Side-chain substitutions in a minibinder against a sigma-70 factor

The target is a DNA-directed RNA polymerase sigma-70 factor from Bacteroidota.

Target sequence: MQNIQAIYMLDTDTKTYIDLIAEKREDDAYRFLHGQFHATLLKFASAYLKAREPAEEIVNDVLYKVWMMKANITAISNLRAYLFTAVRNASLNLLNKQKKEKQLLSTLTFEDLTTEDPESIIISMELYDCIRNAIHSLPPRCRQIYEMIRIEGLRNKDVSEKLNISVNTIDVQLAIALKKLVLAVSAFTRKEKP

Starting binder sequence: MTVKEFLQLVLDNKDKYTEGQLVAILALLVAYAFGDGDEDDYDSLTLESLIEKAKEAEDAEISPRVAKHFIAFGRIMLFQ

Co-folded model of the target and the binder:
């Protein structure tokens, strides 16, 4: 089961897993990770791929890569959201490769930029933290409107009625929010020098 | 890779993203390429305006790691 709230909410699974890692109970941490997520992620990946065997390979690989992060896992605020995002991205990449497998290029491809490797996972974690902090730093009304529409999935009309403000005001605040998020992430990205 | 090459890769694969995600990717690209002083350059956050603005910096270089940041940003916006 997946929704936008699962991505932004701290959950007990994340705390349990981080505690096991901190206690150096790495085998127990893996058993928890697998026991808690494997079946659900497999069902999710299978919906994309229409095939069990490649879905199992993706899920097992993602769970293993997360486990291999060890103490670096403490940078993840929502383990469930991270796992579902990683599996979804890997599933979509596999579908694209199946369509273009015979196209060998010496140049950088779209798949090269979207490959799910440990560095890409770390980039996603750092970026997620940057975005979360930027959202938290938005002006209060701007943040409220952004979270209701982009995180909770409410329609502009519903937010307009709930907050007693015009749809034009909502549109202006969303544009302000996007600009501020983009600027924060661009500044963060520049600190990641070549 | 150049901004031109990155822009072409994104546009060749635009069917894999929503328009909102493409706007996010390209807005981040433009902000990165033009730096802090370019808030006025994308008052309109339309896909068309961002493509045209990106072309003004098409020869600029971005590393594969930076390009991955742009793609990851768009992916995170998928759930909005």

All structures and binding effects here are computed estimates that await experimental confirmation.

In the first trial, Y32P+K68L+Q80E is expected to weaken binding relative to the starting binder, the initial template. Binder Leu68 keeps nonpolar contacts but lacks the lysine's salt bridge to target Asp117 and hydrogen bond to Ser120. Binder Pro32 loses a backbone hydrogen bond to target Arg190 and contact with Thr189. Either loss could contribute.

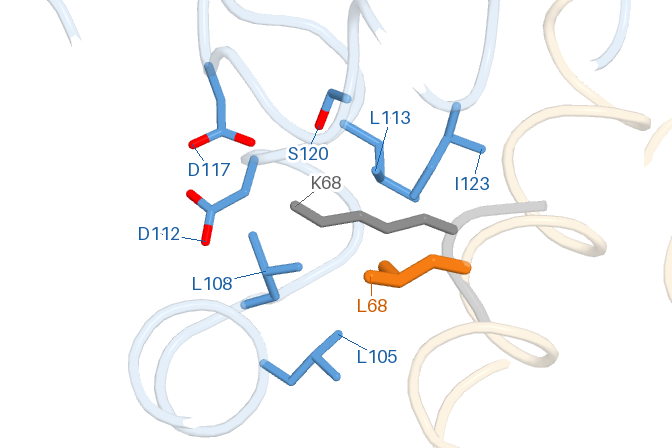
K68L near target Leu113, Asp117 and Ser120, with the old side chain gray, the new one orange and target residues blue. Here and below, any dashes link polar atoms that lie close in one sampled model; the text goes by what most predictions agree on, which may be fewer bonds.

Put simply, A67Y+R75I+F79H makes the binder stick about as tightly as before in the prediction, so the template stays. The pose shifts, and binder residue 75 moves from target Thr114 to Arg88. New hydrogen bonds to target Thr189 may offset lost contacts with Phe110 and Leu108.

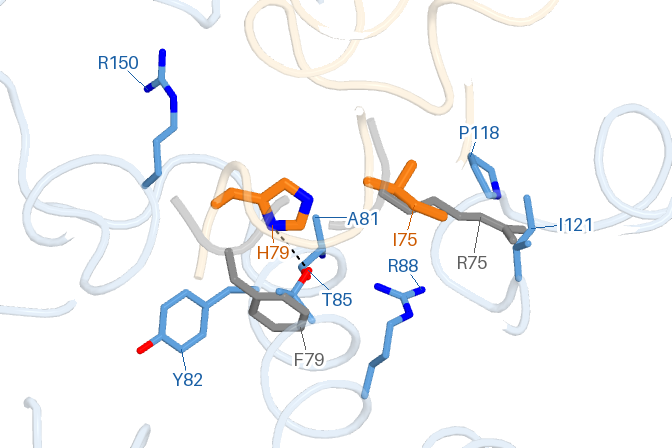
F79H and R75I near target Tyr82, Arg88 and Arg150, with the old binder laid onto the new pose.

The D43G+H69I+A72I variant is a stronger predicted binder and becomes the template. In the binder's fourth helix, Ala72 only grazes the target, whereas Ile72 lies against target Ser120, Ile123, Ser124 and Leu127. Binder Ile69 also reaches Leu127, while residue 43 remains peripheral. Fuller nonpolar coverage of this target helix is a likely explanation, though no substitution is tested alone.

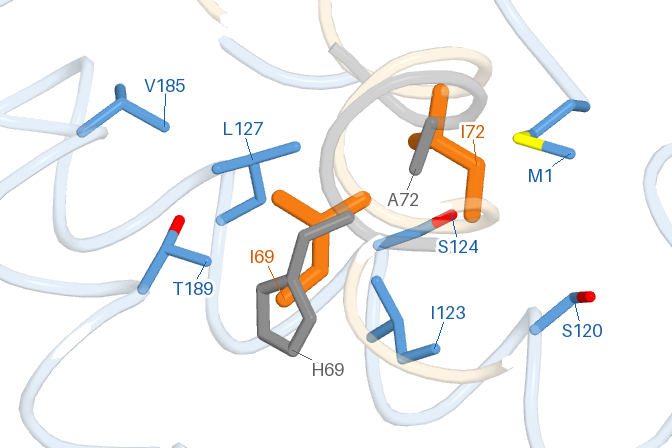
H69I and A72I against target Ser120, Ile123, Ser124 and Leu127.

F6L+G43R+I69L can be regarded as neutral for predicted binding and is not kept. Binder Leu69 meets the same target residues as isoleucine, Ile123, Leu127 and Thr189, suggesting that either aliphatic shape fits. Binder Leu6 loosens its contact with target Leu113, and Arg43 finds no stable partner.

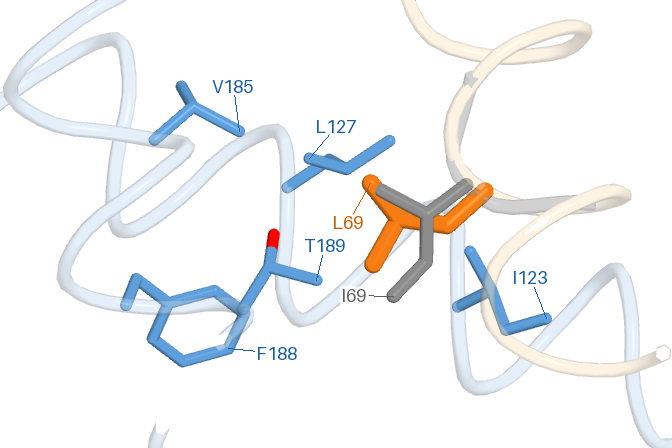
I69L beside target Ile123, Leu127 and Thr189.

The I72V+F73T+I76V variant looks like a far worse binder than the template in the model. Binder Val72 no longer reaches target Ser120 or Ile123, Thr73 loses target Leu178 and Val182, and residue 76 loses its backbone hydrogen bond to target Ile4. Shrinking these side chains together probably leaves the hydrophobic center underfilled.

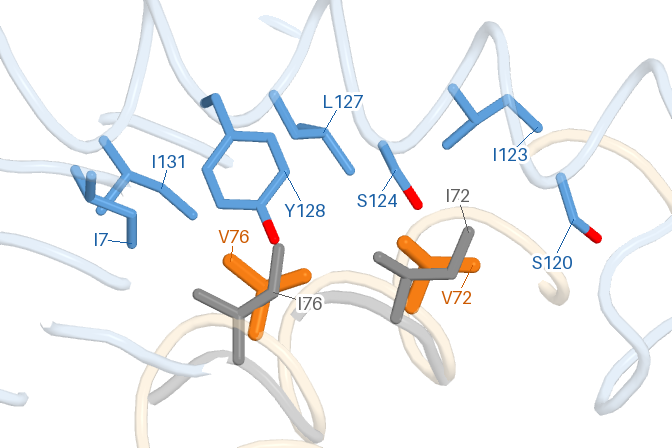
I76V and I72V near target Ile7, Ser124, Leu127 and Ile131.

The computed effect of D36Q+I72N+F73M on binding is strongly detrimental. Binder Asn72 only skims the target helix that isoleucine covers, consistent with a polar amide suiting that surface poorly. Binder Met73 retains target Ile131 and Val185 but loses Leu178 and Val182. Gln36 of the binder adds little.

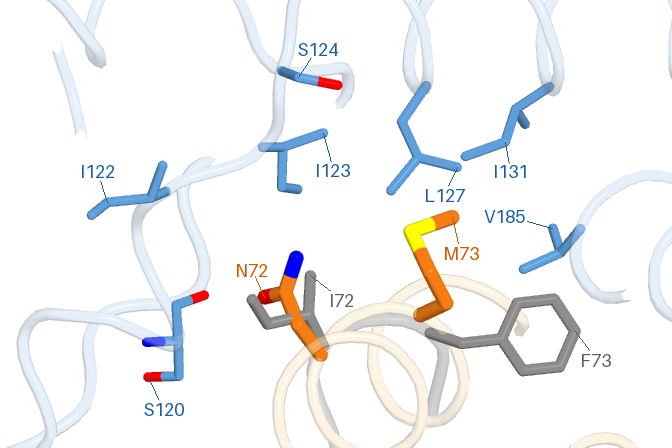
F73M and I72N near target Ile123, Leu127, Ile131 and Val185.

Y32E+L45A+F79Q is expected to weaken binding greatly. Binder Glu32 trades the tyrosine's contacts with target Thr189 and Arg190 for a salt bridge to Lys193. In the binder's loops, Ala45 loses target Ala175, Leu178 and Lys179, and Gln79 loses target Asn3. An exposed ion pair apparently cannot repay so much lost packing.

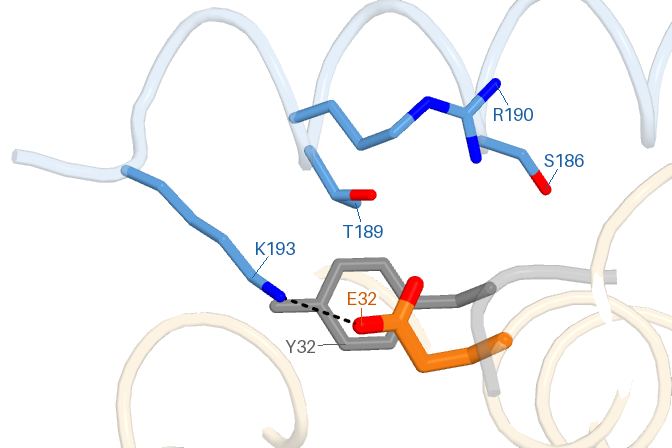
Y32E near target Thr189, Arg190 and Lys193.

F6V+L9Y+L78S leaves the modelled binder holding on about as tightly as before, and the template stays. In the binder's first helix, Tyr9 gains target Phe110 and Leu113, while Val6 withdraws from Leu113 and Asn13 and Tyr17 lose Phe110. These changes may cancel. Binder Ser78 largely releases target Arg150.

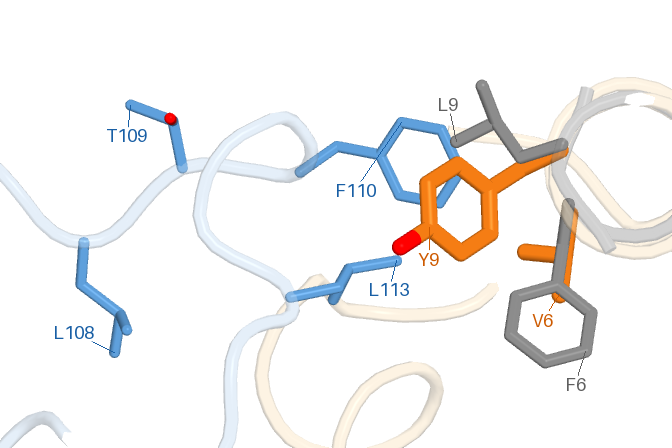
L9Y and F6V beside target Phe110 and Leu113.

The R65V+I69K variant is a weaker predicted binder than the template. Binder Val65 gives up the arginine's salt bridges to target Glu119, Glu126 and Glu192. Binder Lys69 brings a charge to a largely nonpolar site and loses target Leu127. Both changes plausibly cost binding.

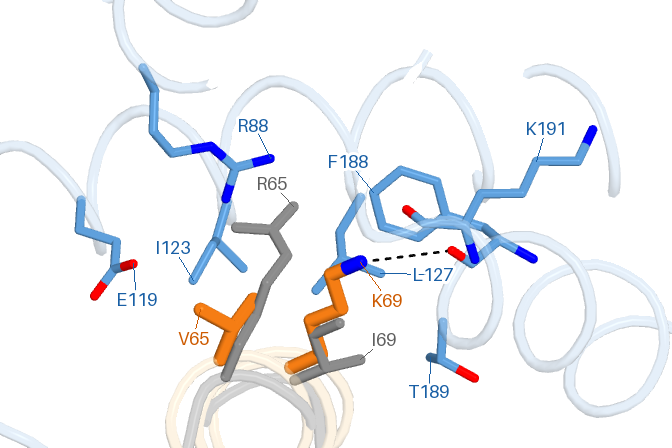
I69K and R65V near target Glu119, Ile123, Leu127 and Thr189.

K16L+L28F amounts to a downgrade in predicted binding. Binder Leu16 adds target Asn96, and Phe28, in the second helix, adds target Val182 and Thr189. However, binder Ala27 loses target Val182, Tyr32 loses packing with Arg190, and Arg65 loses its salt bridge to Glu126. The larger ring may displace its neighbors.

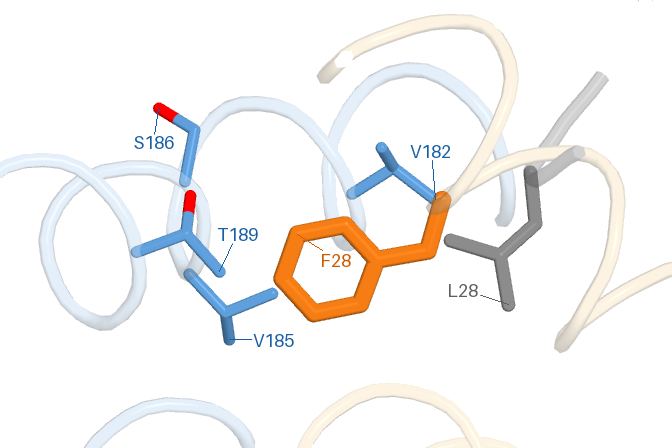
L28F against target Val182, Val185, Ser186 and Thr189.

The L28I+S63A+I72V variant looks far worse than the template in computed binding. Binder Ile28 keeps the leucine's contacts, and residue 63 stays marginal. Binder Val72 loses target Ser120, while nearby Ile76 loses target Ile4 and Ile7. Valine at 72 again accompanies a large decline, although these modest contact changes do not fully explain its size.

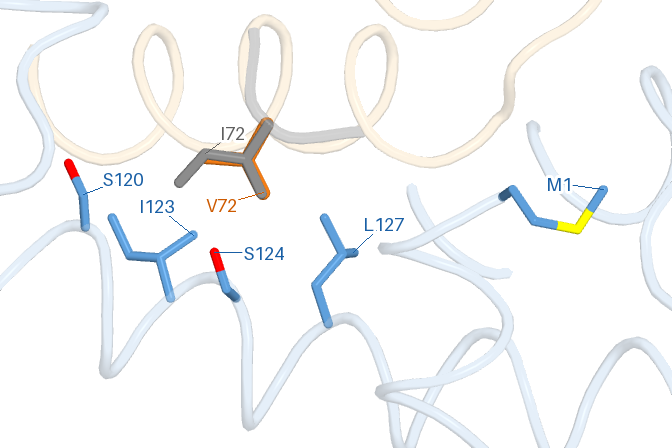
I72V beside target Ser120, Ile123, Ser124 and Leu127.

The predicted effect of Y42V+I72T+F73R is severely detrimental. Binder Thr72 leaves its site for target Thr114. Binder Arg73 hydrogen-bonds to target Ser124 but abandons Ile131, Leu178, Val182 and Val185, and Val42 makes only glancing contacts. Polar groups seem to disrupt the hydrophobic center.

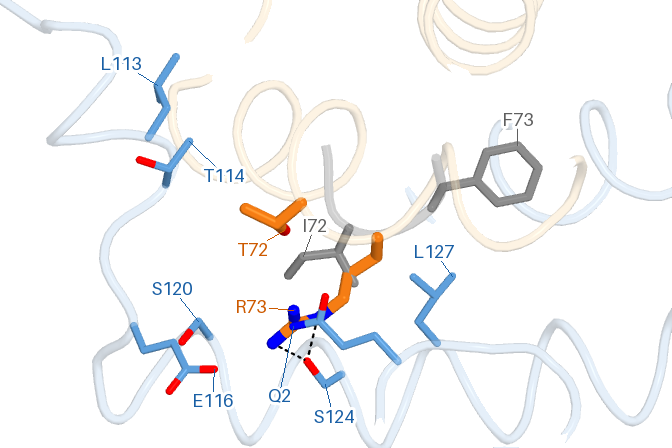
F73R and I72T near target Thr114, Ser124 and Leu127.

L28Y+D36E+Y42I is expected to weaken binding. Binder Tyr28 gains hydrogen bonds to target Thr189 and the Val185 backbone, Ile42 adds target Val182, and Glu36 stays unengaged. Yet, as with Phe28, binder Ala27 loses Val182 and Tyr32 loses packing with Arg190, again suggesting that a ring at 28 crowds its neighbors.

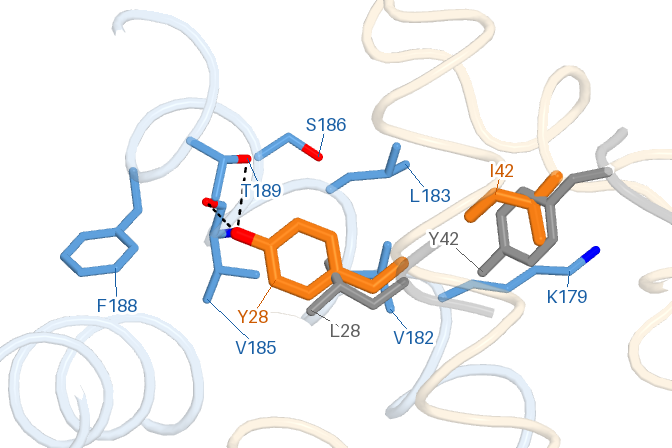
L28Y and Y42I near target Val182, Leu183, Val185 and Thr189.

Y42L+F79Y makes the binder stick more tightly in the prediction and is carried forward. Binder Leu42 adds target Val182 to the existing Lys179 and Leu183 contacts, while Tyr79 keeps target Asn3. Binder Leu28 also gains Val182, and Tyr32 gains a backbone hydrogen bond to target Ser186. A closer fit along this target helix may account for the improvement.

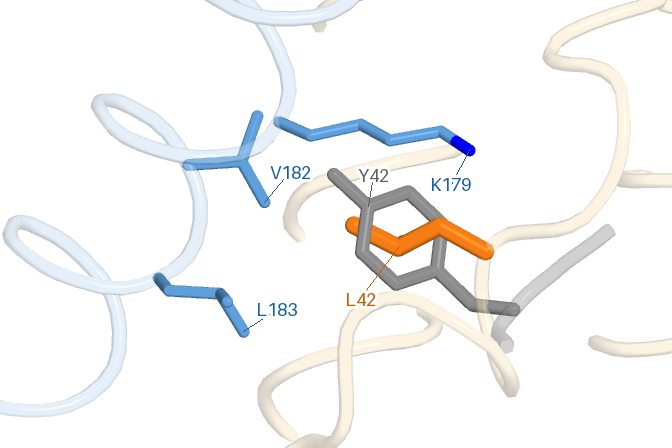
Y42L against target Lys179, Val182 and Leu183.

The M1V+N13F+G43D variant is a weaker predicted binder than the template. Binder Asp43 loses the backbone hydrogen bond that glycine now makes to target Lys179, and binder Glu39 also loses Lys179, which may reflect an altered loop. Binder Phe13 contacts target Phe110 as asparagine does, and Val1 has no stable partner.

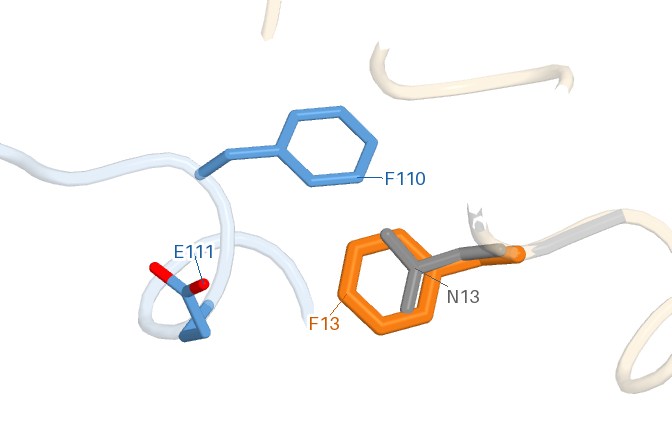
N13F beside target Phe110 and Glu111.

Y17F+Y32F+L78D counts as an upgrade to predicted binding and becomes the template. Binder Phe17 keeps target Phe110, and Phe32 keeps its contacts with target Ser186, Thr189 and Arg190, so neither hydroxyl appears necessary. Binder Asp78 only grazes target Arg150. Binder Ile76 gains target Gln2 and Tyr79 gains Ala175, but the contacts do not clearly explain the improvement.

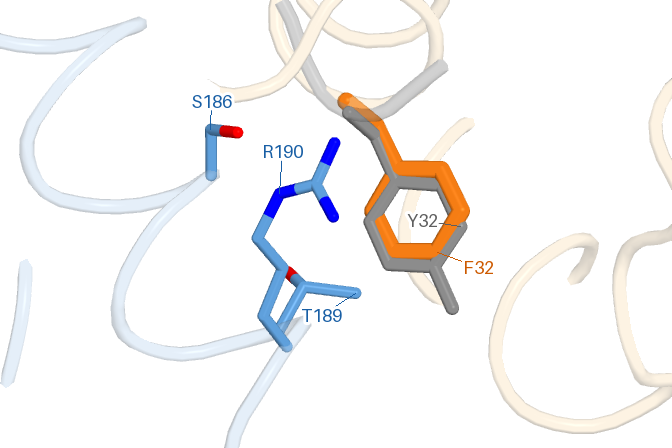
Y32F beside target Ser186, Thr189 and Arg190.

The I76M+Y79R variant looks neither better nor worse than the template in predicted binding and is not kept. Binder Met76 retains target Leu127 and Ile131 but loses Gln2, Ile4 and Tyr128. Binder Arg79 loses target Leu174, Ala175 and Leu178. Compensation may come from binder Met77 reaching Leu178 and Arg65 moving away from the like charge of target Arg88.

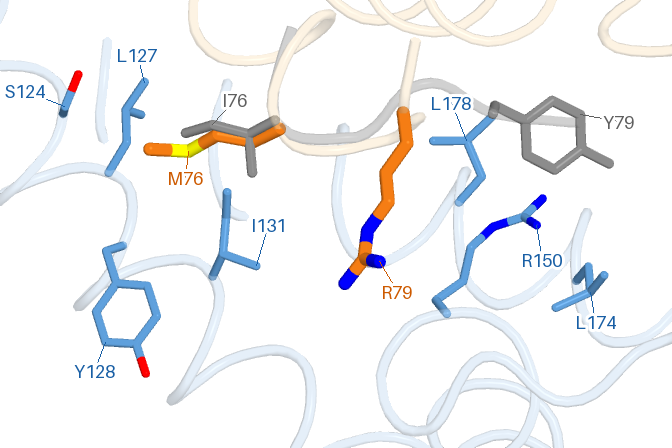
I76M and Y79R near target Leu127, Ile131, Leu174 and Leu178.

The best design carries Y17F+Y32F+Y42L+D43G+H69I+A72I+L78D+F79Y. It is predicted to bind far better than the starting binder, with a confidently modelled interface.

Final binder sequence: MTVKEFLQLVLDNKDKFTEGQLVAILALLVAFAFGDGDEDDLGSLTLESLIEKAKEAEDAEISPRVAKIFIIFGRIMDYQ

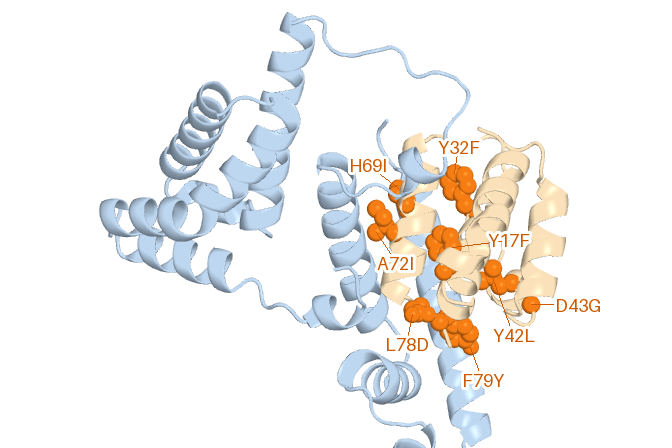
The final complex, with the target pale blue, the binder pale orange and side chains that differ from the start as orange spheres.

The predictions favor a well-filled hydrophobic center on the binder's fourth helix: isoleucine or leucine at 69 and isoleucine at 72 against target Ile123 and Leu127, and phenylalanine at 73 against target Ile131, Val182 and Val185. Isoleucine or methionine serves at 76. At the rim, they favor keeping binder Arg65 and Lys68 beside the target's acidic residues.

Along the target helix from Ala175 to Arg190, the favored binder residues are leucine at 28, 42 and 45 and an aromatic ring at 32. Binder position 79 and the contacts with target Phe110 appear more tolerant. Because substitutions come in groups, these preferences are inferences. The predictions argue against smaller or polar replacements for binder Ile72 and Phe73, rings at 28, and trading buried nonpolar contact for an exposed salt bridge.